Designing a minibinder against a FAS1 domain-containing protein

The target was a FAS1 domain-containing protein from the bacterial family Methylophilaceae. The binding site combined a short helical stretch with neighbouring loops, offering both nonpolar side chains and exposed backbone groups. All structures and binding effects described here were inferred by computation, and none was measured.

Target sequence: MKHKVVFAALLAAMGLSTSAFADNLLEVMDTDGGFKTMLAAIKKAGLEDQFKSAGPMTVFAPTDFAFQAMPKDKLDKLMNDKEALKKVLLLHVINAKVTKADVDAGKVKTMEGENVSLSVNEGIKIDNVPVVGQGINADNGVIHAMTAVLLPKS

Starting binder, a helical protein of 74 residues: MSELEKELEKLDNAEEIMEFIDENFDKFMDEYGSLEAIGELFMKEAKAKGEDDKLQEGLNRLAELYNKWLRKRQ

This is the structural model for those sequences.
């Protein structure tokens, strides 16, 4: 407790208060608290460095209750198959900011290699899955919470 | 147990549960304070009725209700 307070005060004194709050995608997900399963999956897949890399990135992150709504046997299989898990996780990542041109095209290419559809008519939907609330900014990207886990079509 | 939760227990299926949440969404937000809490409650009640196959559809609809609720407050 005392050491955390001293550290934060030192950063503020050096003029780093705004950069001390500019967290990467992993830190933002951890601070939020609603992405525990996503964070565990990223670690199991060995993809932590990807989510710390220089951006900009757009992450469509399933919430914890999105994972809880999956059939238990499918979730257990996914979490225990590192190659499948990596593929699924990269399907949720765009290695760019999503632009108006992407929205107008109705699709964007993921880091997994497949396209996902984009719709903004009555809220943002990715492959017809609603995005929840506003985007959550990180220093290397933005997180959009989702109510479902996207799965590869192939 | 809240009055909202008592009403949910009386309902017969996931569709009735979701319609009740839809009709009373402001009250659910006032009582539970987050989409996560409402989602957990929906999943609990739908599972109790043996309708695990309706969970994903229901969460998607809850997200749409939540986004609509947010837009009204902006």

In the starting model, Glu36, Met43, Leu55 and Leu59, from the binder's third and fourth helices, met the target's helical patch of Phe65, Gln68 and Ala69. Along the loops, binder Asn60 and Ala63 lay against target Pro130, and binder Leu35 and Tyr66 against target Val132. Binder Gln56 and Asn60 hydrogen-bonded to target Thr147, binder Asn67 bonded to the backbone of target Val131 and Gly133, and binder Glu64 formed a salt bridge with target Lys125. Each new design was made from the current lead, initially this starting binder, and compared with it.

The first design, Tyr66→His + Asn67→Tyr, ranked far lower than the start and was dropped. It could not be placed reliably on the target, so its contacts were unknown. Histidine may have covered target Val132 less well, and tyrosine lacks the small amide with which Asn67 had bonded to the target backbone. Either mutation could have been responsible.

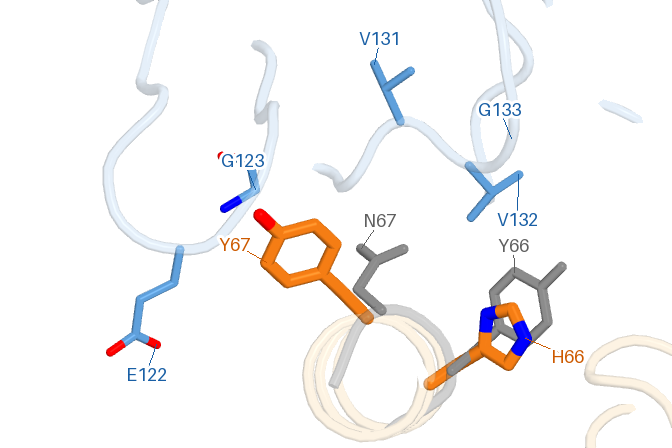
Tyr66→His + Asn67→Tyr near target Val131, Val132 and Gly133, with old side chains in gray, new ones in orange and target residues in blue. The close-ups each come from a single predicted structure, whose polar contacts are dashed; some don't hold up in repeat predictions, and the text doesn't count them.

Glu36→Leu + Ala63→Lys was predicted to bind far more weakly, leaving the start as the current lead. Again, no trustworthy binding arrangement emerged. Glu36 had rested against target Phe65, and Ala63 against target Pro130. A long, charged lysine might not fit where a methyl group had sat, but its effect could not be separated from that of the leucine.

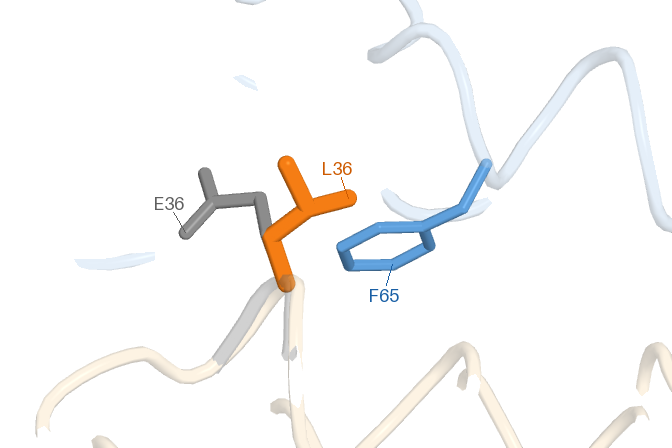
Glu36→Leu beside target Phe65, with the variant overlaid on the earlier design's pose.

With Glu36→Gln + Lys47→Arg, predicted affinity was higher, and this design became the current lead. Gln36, in the third helix, kept the contact with target Phe65 and added hydrogen bonds to its backbone and to target Gln68. Unlike a charged glutamate, glutamine can donate hydrogen bonds as well as accept them. Further along the helix, Lys47 had made no lasting contact, whereas Arg47 reached the backbone of Gln68. Together, the new bonds plausibly outweighed a lost contact between binder Glu64 and target Pro130.

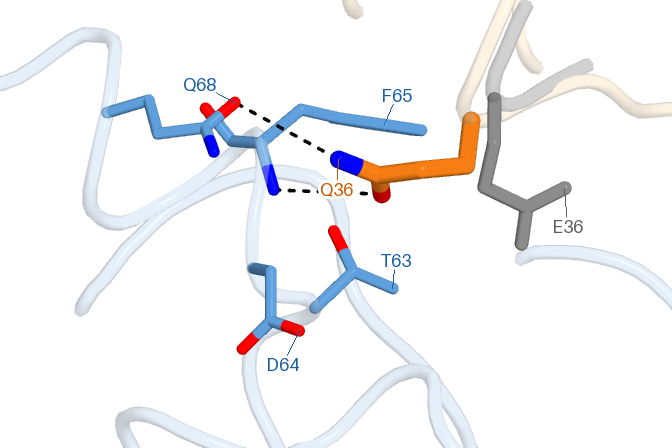
Glu36→Gln with target Asp64, Phe65 and Gln68.

Glu40→Gly + Arg47→Ser was predicted to weaken binding greatly and was not kept. Glu40 had only grazed target Gln68, and the glycine only grazed target Phe65. The short serine lost arginine's bond to the Gln68 backbone. Binder Gln36 also lost its hydrogen bonds, and binder Leu35 a contact with Phe65. Both the shorter reach at position 47 and glycine's tendency to loosen helices could have contributed.

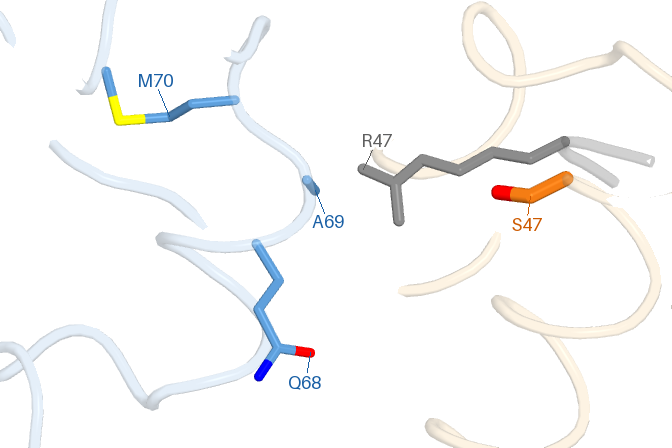
Arg47→Ser with target Gln68, Ala69 and Met70.

Met43→Ile + Asp52→Glu was predicted to bind more tightly and became the current lead, retaining Gln36 and Arg47. Isoleucine covered the same target residues as methionine: Phe65, Gln68 and Ala69. Asp52 had made no persistent contact, while the longer glutamate just reached target Ala69, Met70 and Pro71. Nearby, binder Glu40 settled against Gln68 and Arg47 gained a bond to the Met70 backbone, although Gln36 lost its bond to Gln68. The benefit may have come from a subtle reseating of the third helix, with neither mutation tested alone.

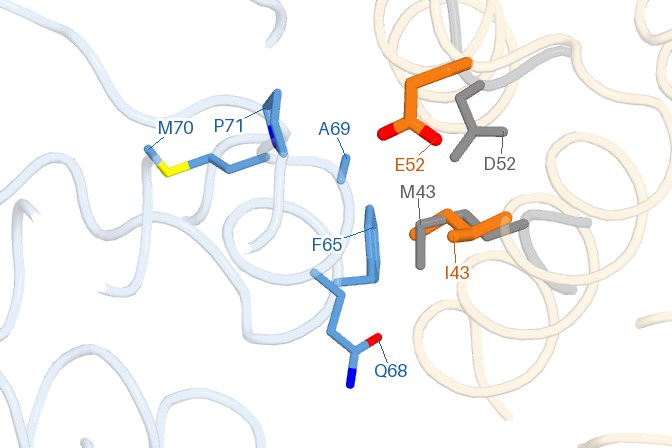
Met43→Ile + Asp52→Glu with target Phe65, Gln68, Ala69, Met70 and Pro71.

Glu52→Phe + Asn60→Leu ranked far below the current lead. Phenylalanine gave up the light contacts of Glu52. Asn60 had touched target Pro130 and hydrogen-bonded to target Thr147, whereas leucine, similar in size but nonpolar, lay against target Val129. Binder Ala63 picked up a contact with Thr147, but Gln36 and Glu40 lost interactions with the helical patch. Removing a polar partner from Thr147 was one plausible cost.

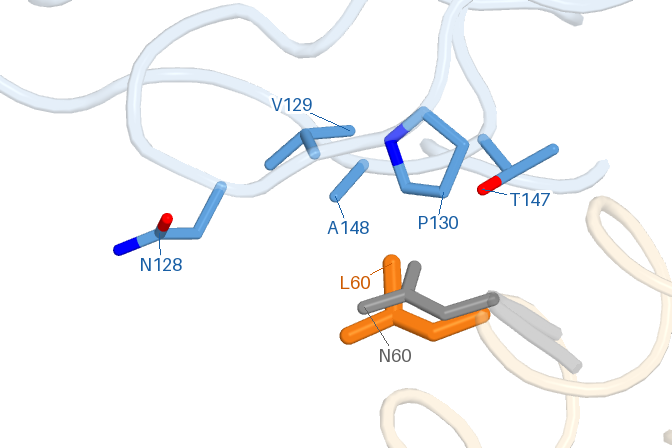
Asn60→Leu with target Val129, Pro130 and Thr147.

Leu59→Asn + Asn67→Leu was predicted to destabilize the complex severely and was discarded. Asn59 stayed against target Phe65 and added hydrogen bonds to the backbone of Phe65 and Thr147. Leu67 touched target Val132, but its side chain could not replace the bonds to Val131 and Gly133. Binder Glu40 also lost its hold on target Gln68. The exchange preserved the binder's composition, yet apparently put polar and nonpolar groups where they were less well suited.

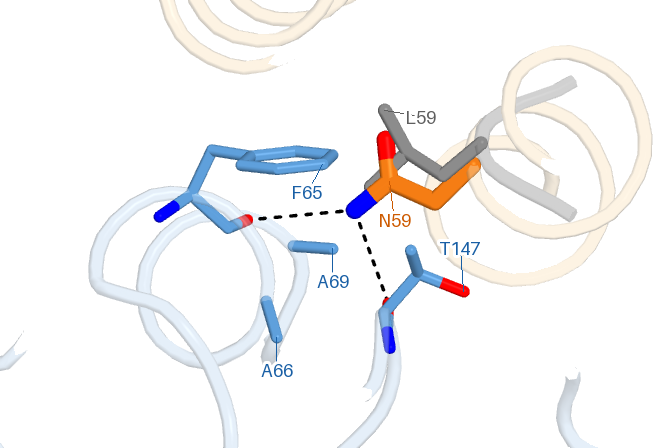
Leu59→Asn with target Phe65, Ala66, Ala69 and Thr147.

For Glu40→Arg + Glu52→Asp, predicted affinity was lower, so the current lead stood. Glu40 had lain against target Gln68 and hydrogen-bonded to it, while arginine only brushed that residue and Phe65. Returning position 52 to aspartate removed its faint contacts, and binder Gln36 lost its bond to the Phe65 backbone. Glutamate can accept a hydrogen bond from a glutamine amide and the arginine side chain cannot, which may explain part of the decline.

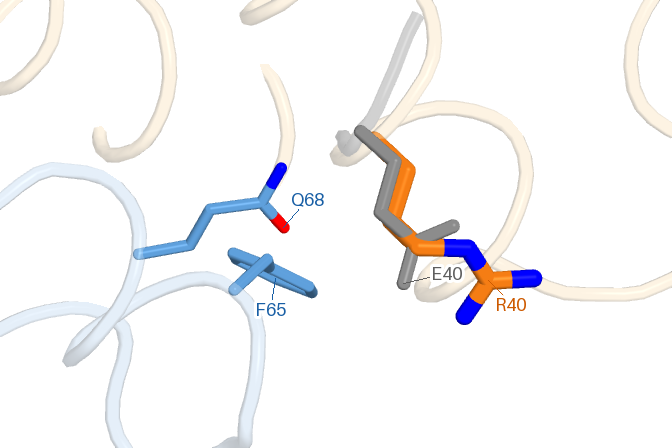
Glu40→Arg with target Phe65 and Gln68.

Glu15→Asp + Ile17→Met left predicted binding about the same and was not carried forward. Both positions lay in the binder's second helix, and neither engaged the target steadily before or after mutation.

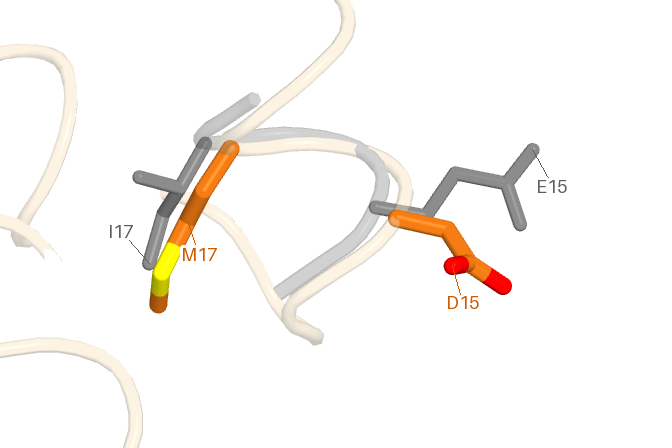
Glu15→Asp + Ile17→Met, with no target residue close enough to be drawn.

Gln56→Met + Asn67→Thr was predicted to bind much more weakly than the current lead. Methionine preserved the contact with target Ala148 but lost the bond to the Thr147 backbone. Threonine still bonded to the backbone of target Gly133 and rested against it, but no longer bonded to Val131. A new hydrogen bond between binder Gln74 and target Gln134 evidently did not compensate. The result suggested that at least one of the original amides mattered for holding the loop backbone.

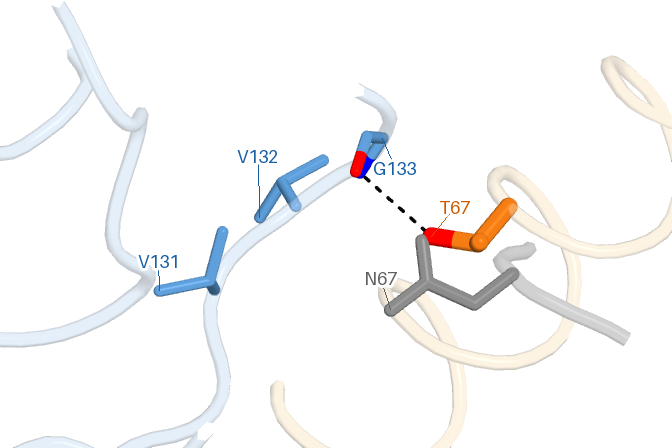
Asn67→Thr with target Val131, Val132 and Gly133.

Asp30→Glu ranked about level with the current lead, which stayed in place. The mutation lengthened an acidic side chain in the second helix without changing its charge, and neither version had a lasting contact with the target.

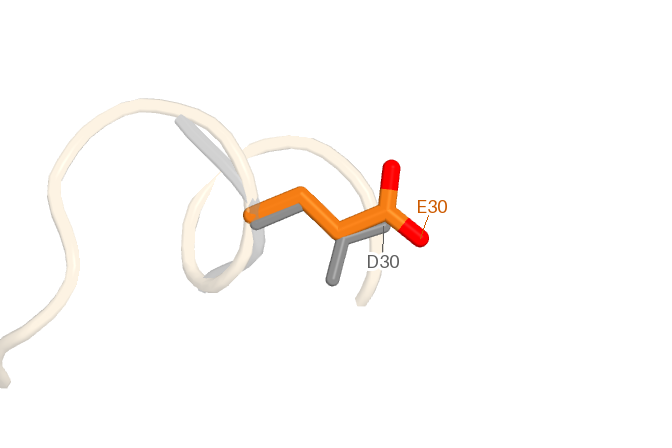
Asp30→Glu, with no target residue near enough to show.

Ile17→Met on its own made no appreciable difference to predicted affinity and was not adopted. Neither side chain engaged the target. This also argued against the earlier pairing with Glu15→Asp having concealed two opposing effects.

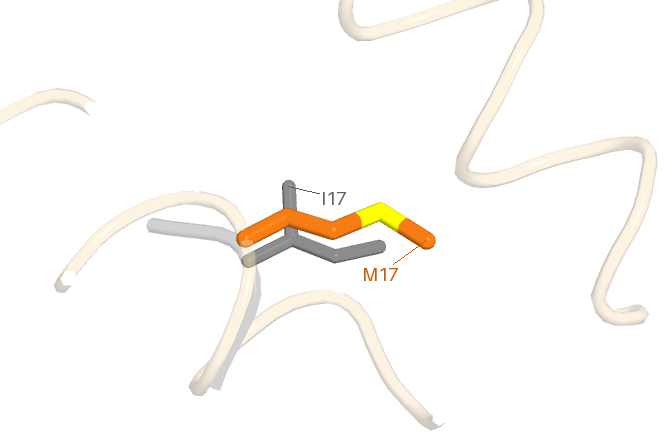
Ile17→Met, with no target residue within drawing range.

Gln36→Glu + Leu59→Lys was predicted to weaken binding sharply and was rejected. Position 36 lost its contacts with target Asp64 and Phe65, instead bonding to Gln68 through its own backbone. Lys59 looked well connected, touching target Phe65, Ala66 and Ala69 and bonding to the backbone of Phe65, Ala66 and Thr147. However, binder Glu40, Ile43 and Arg47 all lost interactions with the helical patch. Burying a charge means stripping away its water, and the lysine's new bonds may not have repaid that cost.

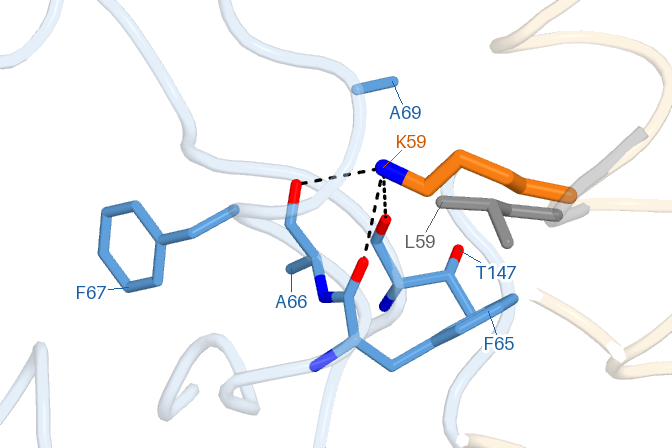
Leu59→Lys with target Phe65, Ala66, Ala69 and Thr147.

Gln36→Glu + Arg47→Lys, which restored two starting residues, ranked far lower than the current lead. Glu36 still touched target Phe65 but lost the bond to its backbone and the contact with Asp64, whose negative charge may have repelled it. Lys47 merely skimmed target Gln68, where arginine had bonded to the backbone of Gln68 and Met70. Binder Glu40 and Ile43 lost contacts too. The reversal supported the value of Gln36 and Arg47 as a pair without showing which mattered more.

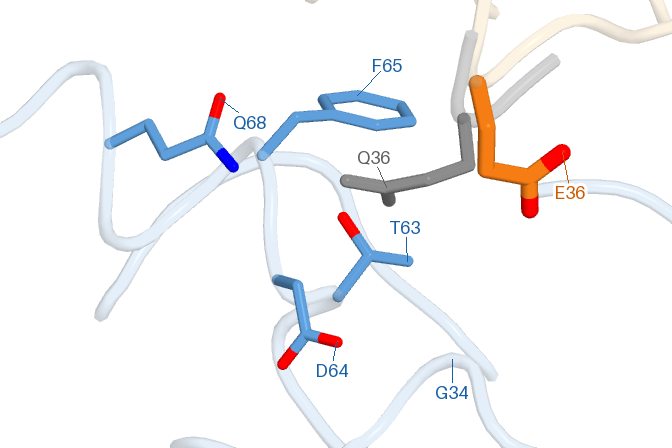
Gln36→Glu with target Asp64, Phe65 and Gln68.

Asn60→Tyr + Glu64→Arg was predicted to bind more weakly and was set aside. Tyrosine spread over target Val129, Pro130 and Ala148 but gave up the hydrogen bond to Thr147. Binder Gln56 lost its interactions with Thr147 and Ala148, perhaps displaced by the ring. The charge reversal at binder position 64 removed the salt bridge to target Lys125 and left only a marginal contact with target Glu122. Broader packing seemed not to make up for the lost polar interactions.

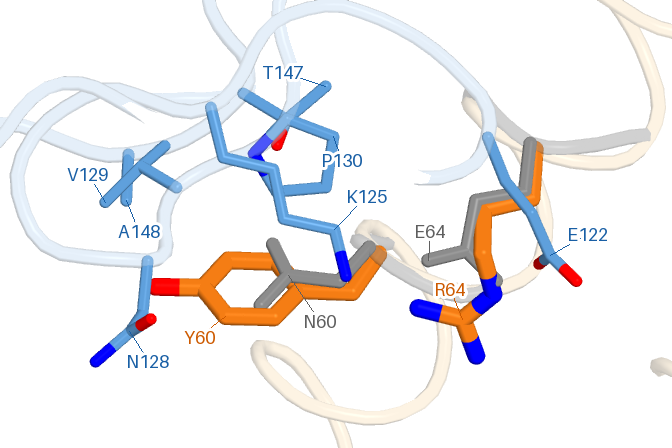
Asn60→Tyr + Glu64→Arg with target Glu122, Lys125, Val129, Pro130, Thr147 and Ala148.

With Gln56→Trp + Leu59→Tyr, predicted affinity was far lower, and the current lead was retained. The modelled complex was too uncertain for its contacts to be read. Gln56 had fitted against target Thr147 and Ala148, and Leu59 against target Phe65. Two large aromatic groups about a helical turn apart may have overfilled that space.

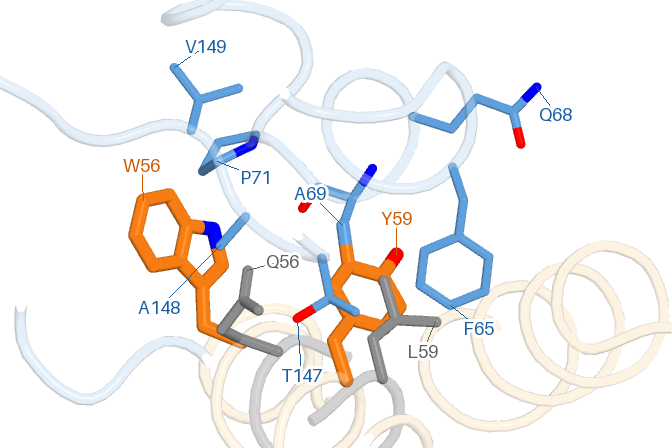
Gln56→Trp + Leu59→Tyr with target Phe65, Ala69, Thr147 and Ala148.

Lys72→Arg left the predicted stability of the complex essentially unchanged and was not kept. It exchanged one positive side chain for another near the end of the fourth helix, where neither made steady contact with the target.

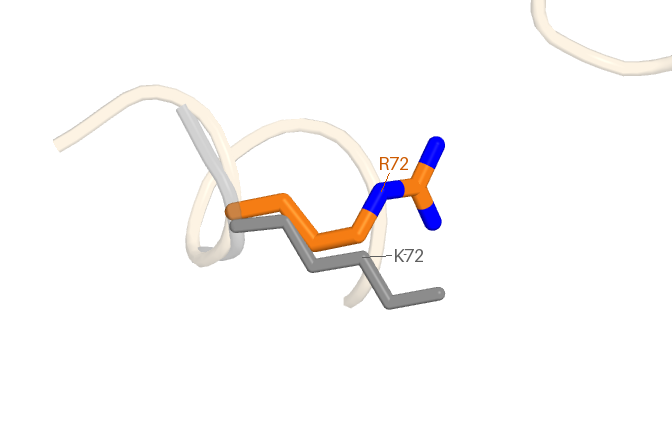
Lys72→Arg, with no target residue close enough to appear.

Gly39→Ala was predicted to stabilize the complex, and the design became the current lead. Glycine had scarcely reached target Phe65, whereas alanine's methyl group sat against it. Binder Gln36 regained its hydrogen bond to target Gln68, while Leu35 lost contact with target Val132 and Ile43 with Phe65. Because this was a single mutation, the gain could be assigned to it. Alanine probably filled a small gap, and its preference for helical structure may also have steadied the third helix.

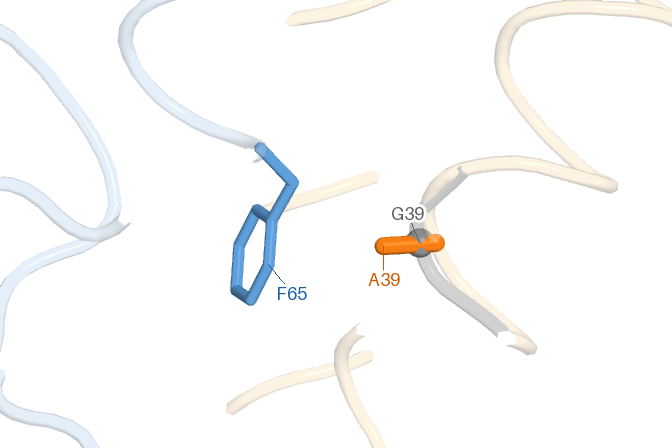
Gly39→Ala beside target Phe65.

Ala39→Phe ranked lower, so the alanine stayed. The new ring also contacted target Phe65, as binder Glu40 and Ile43 now did, and Leu59 reached target Thr147. However, binder Leu35 came away from Phe65, and Gln36 lost both its contact with target Asp64 and its bond to the Phe65 backbone. Taken together, glycine, alanine and phenylalanine suggested a space that suited a methyl group, with a large ring disturbing its neighbours.

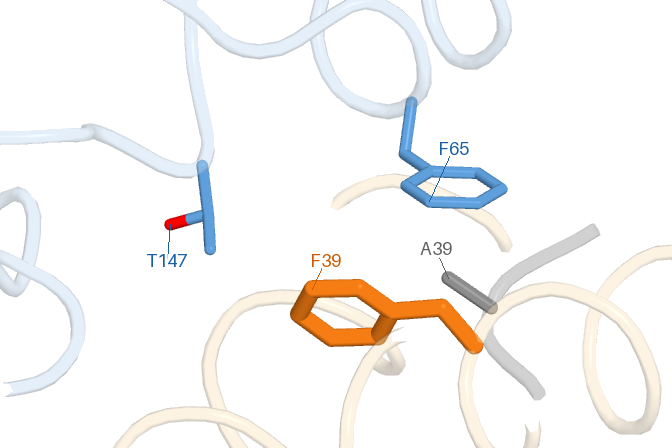
Ala39→Phe with target Phe65 and Thr147.

The best design overall carried Glu36→Gln + Gly39→Ala + Met43→Ile + Lys47→Arg + Asp52→Glu. It ranked far higher than the start, and its interface was predicted with confidence.

Final sequence: MSELEKELEKLDNAEEIMEFIDENFDKFMDEYGSLQAIAELFIKEARAKGEEDKLQEGLNRLAELYNKWLRKRQ

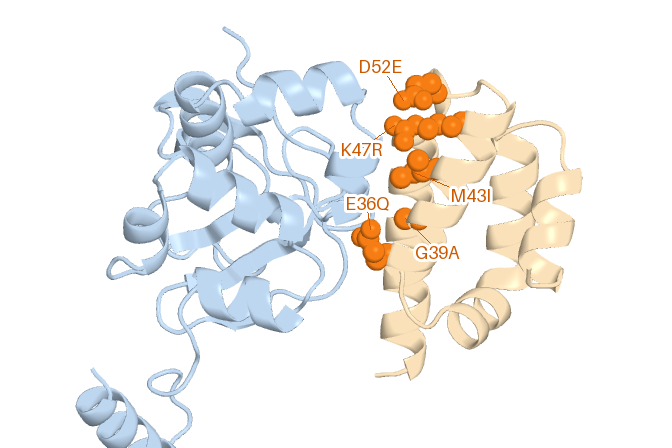
The whole final complex, with the target in pale blue, the binder in pale orange and side chains that differ from the start as orange spheres.

At the target's helical patch, the predictions favored modest nonpolar side chains: binder Leu35, Ala39 and Leu59 around target Phe65, and binder Ile43 and Leu55 over target Ala69. The clearest evidence was for alanine at position 39, which outranked both glycine and phenylalanine. Around this core they favored hydrogen-bonding partners, namely a neutral glutamine at binder position 36 for the Phe65 backbone and Gln68, glutamate at 40 for Gln68, and arginine at 47 for the backbone of Gln68 and Met70. Binder Glu52 remained peripheral, and its own contribution was unresolved.

Along the loops, the predictions favored keeping the binder's amides, with Gln56 and Asn60 bonded to target Thr147 and Asn67 to the backbone of target Val131 and Gly133. Binder Ala63 and Tyr66 supplied packing against target Pro130 and Val132, respectively. Changes to avoid included replacing those amides, putting a polar, charged or bulky residue at binder position 59, restoring a negative charge at 36 and shortening the arginine at 47, although each of these warnings rested on paired mutations. Conservative changes away from the interface made little predicted difference.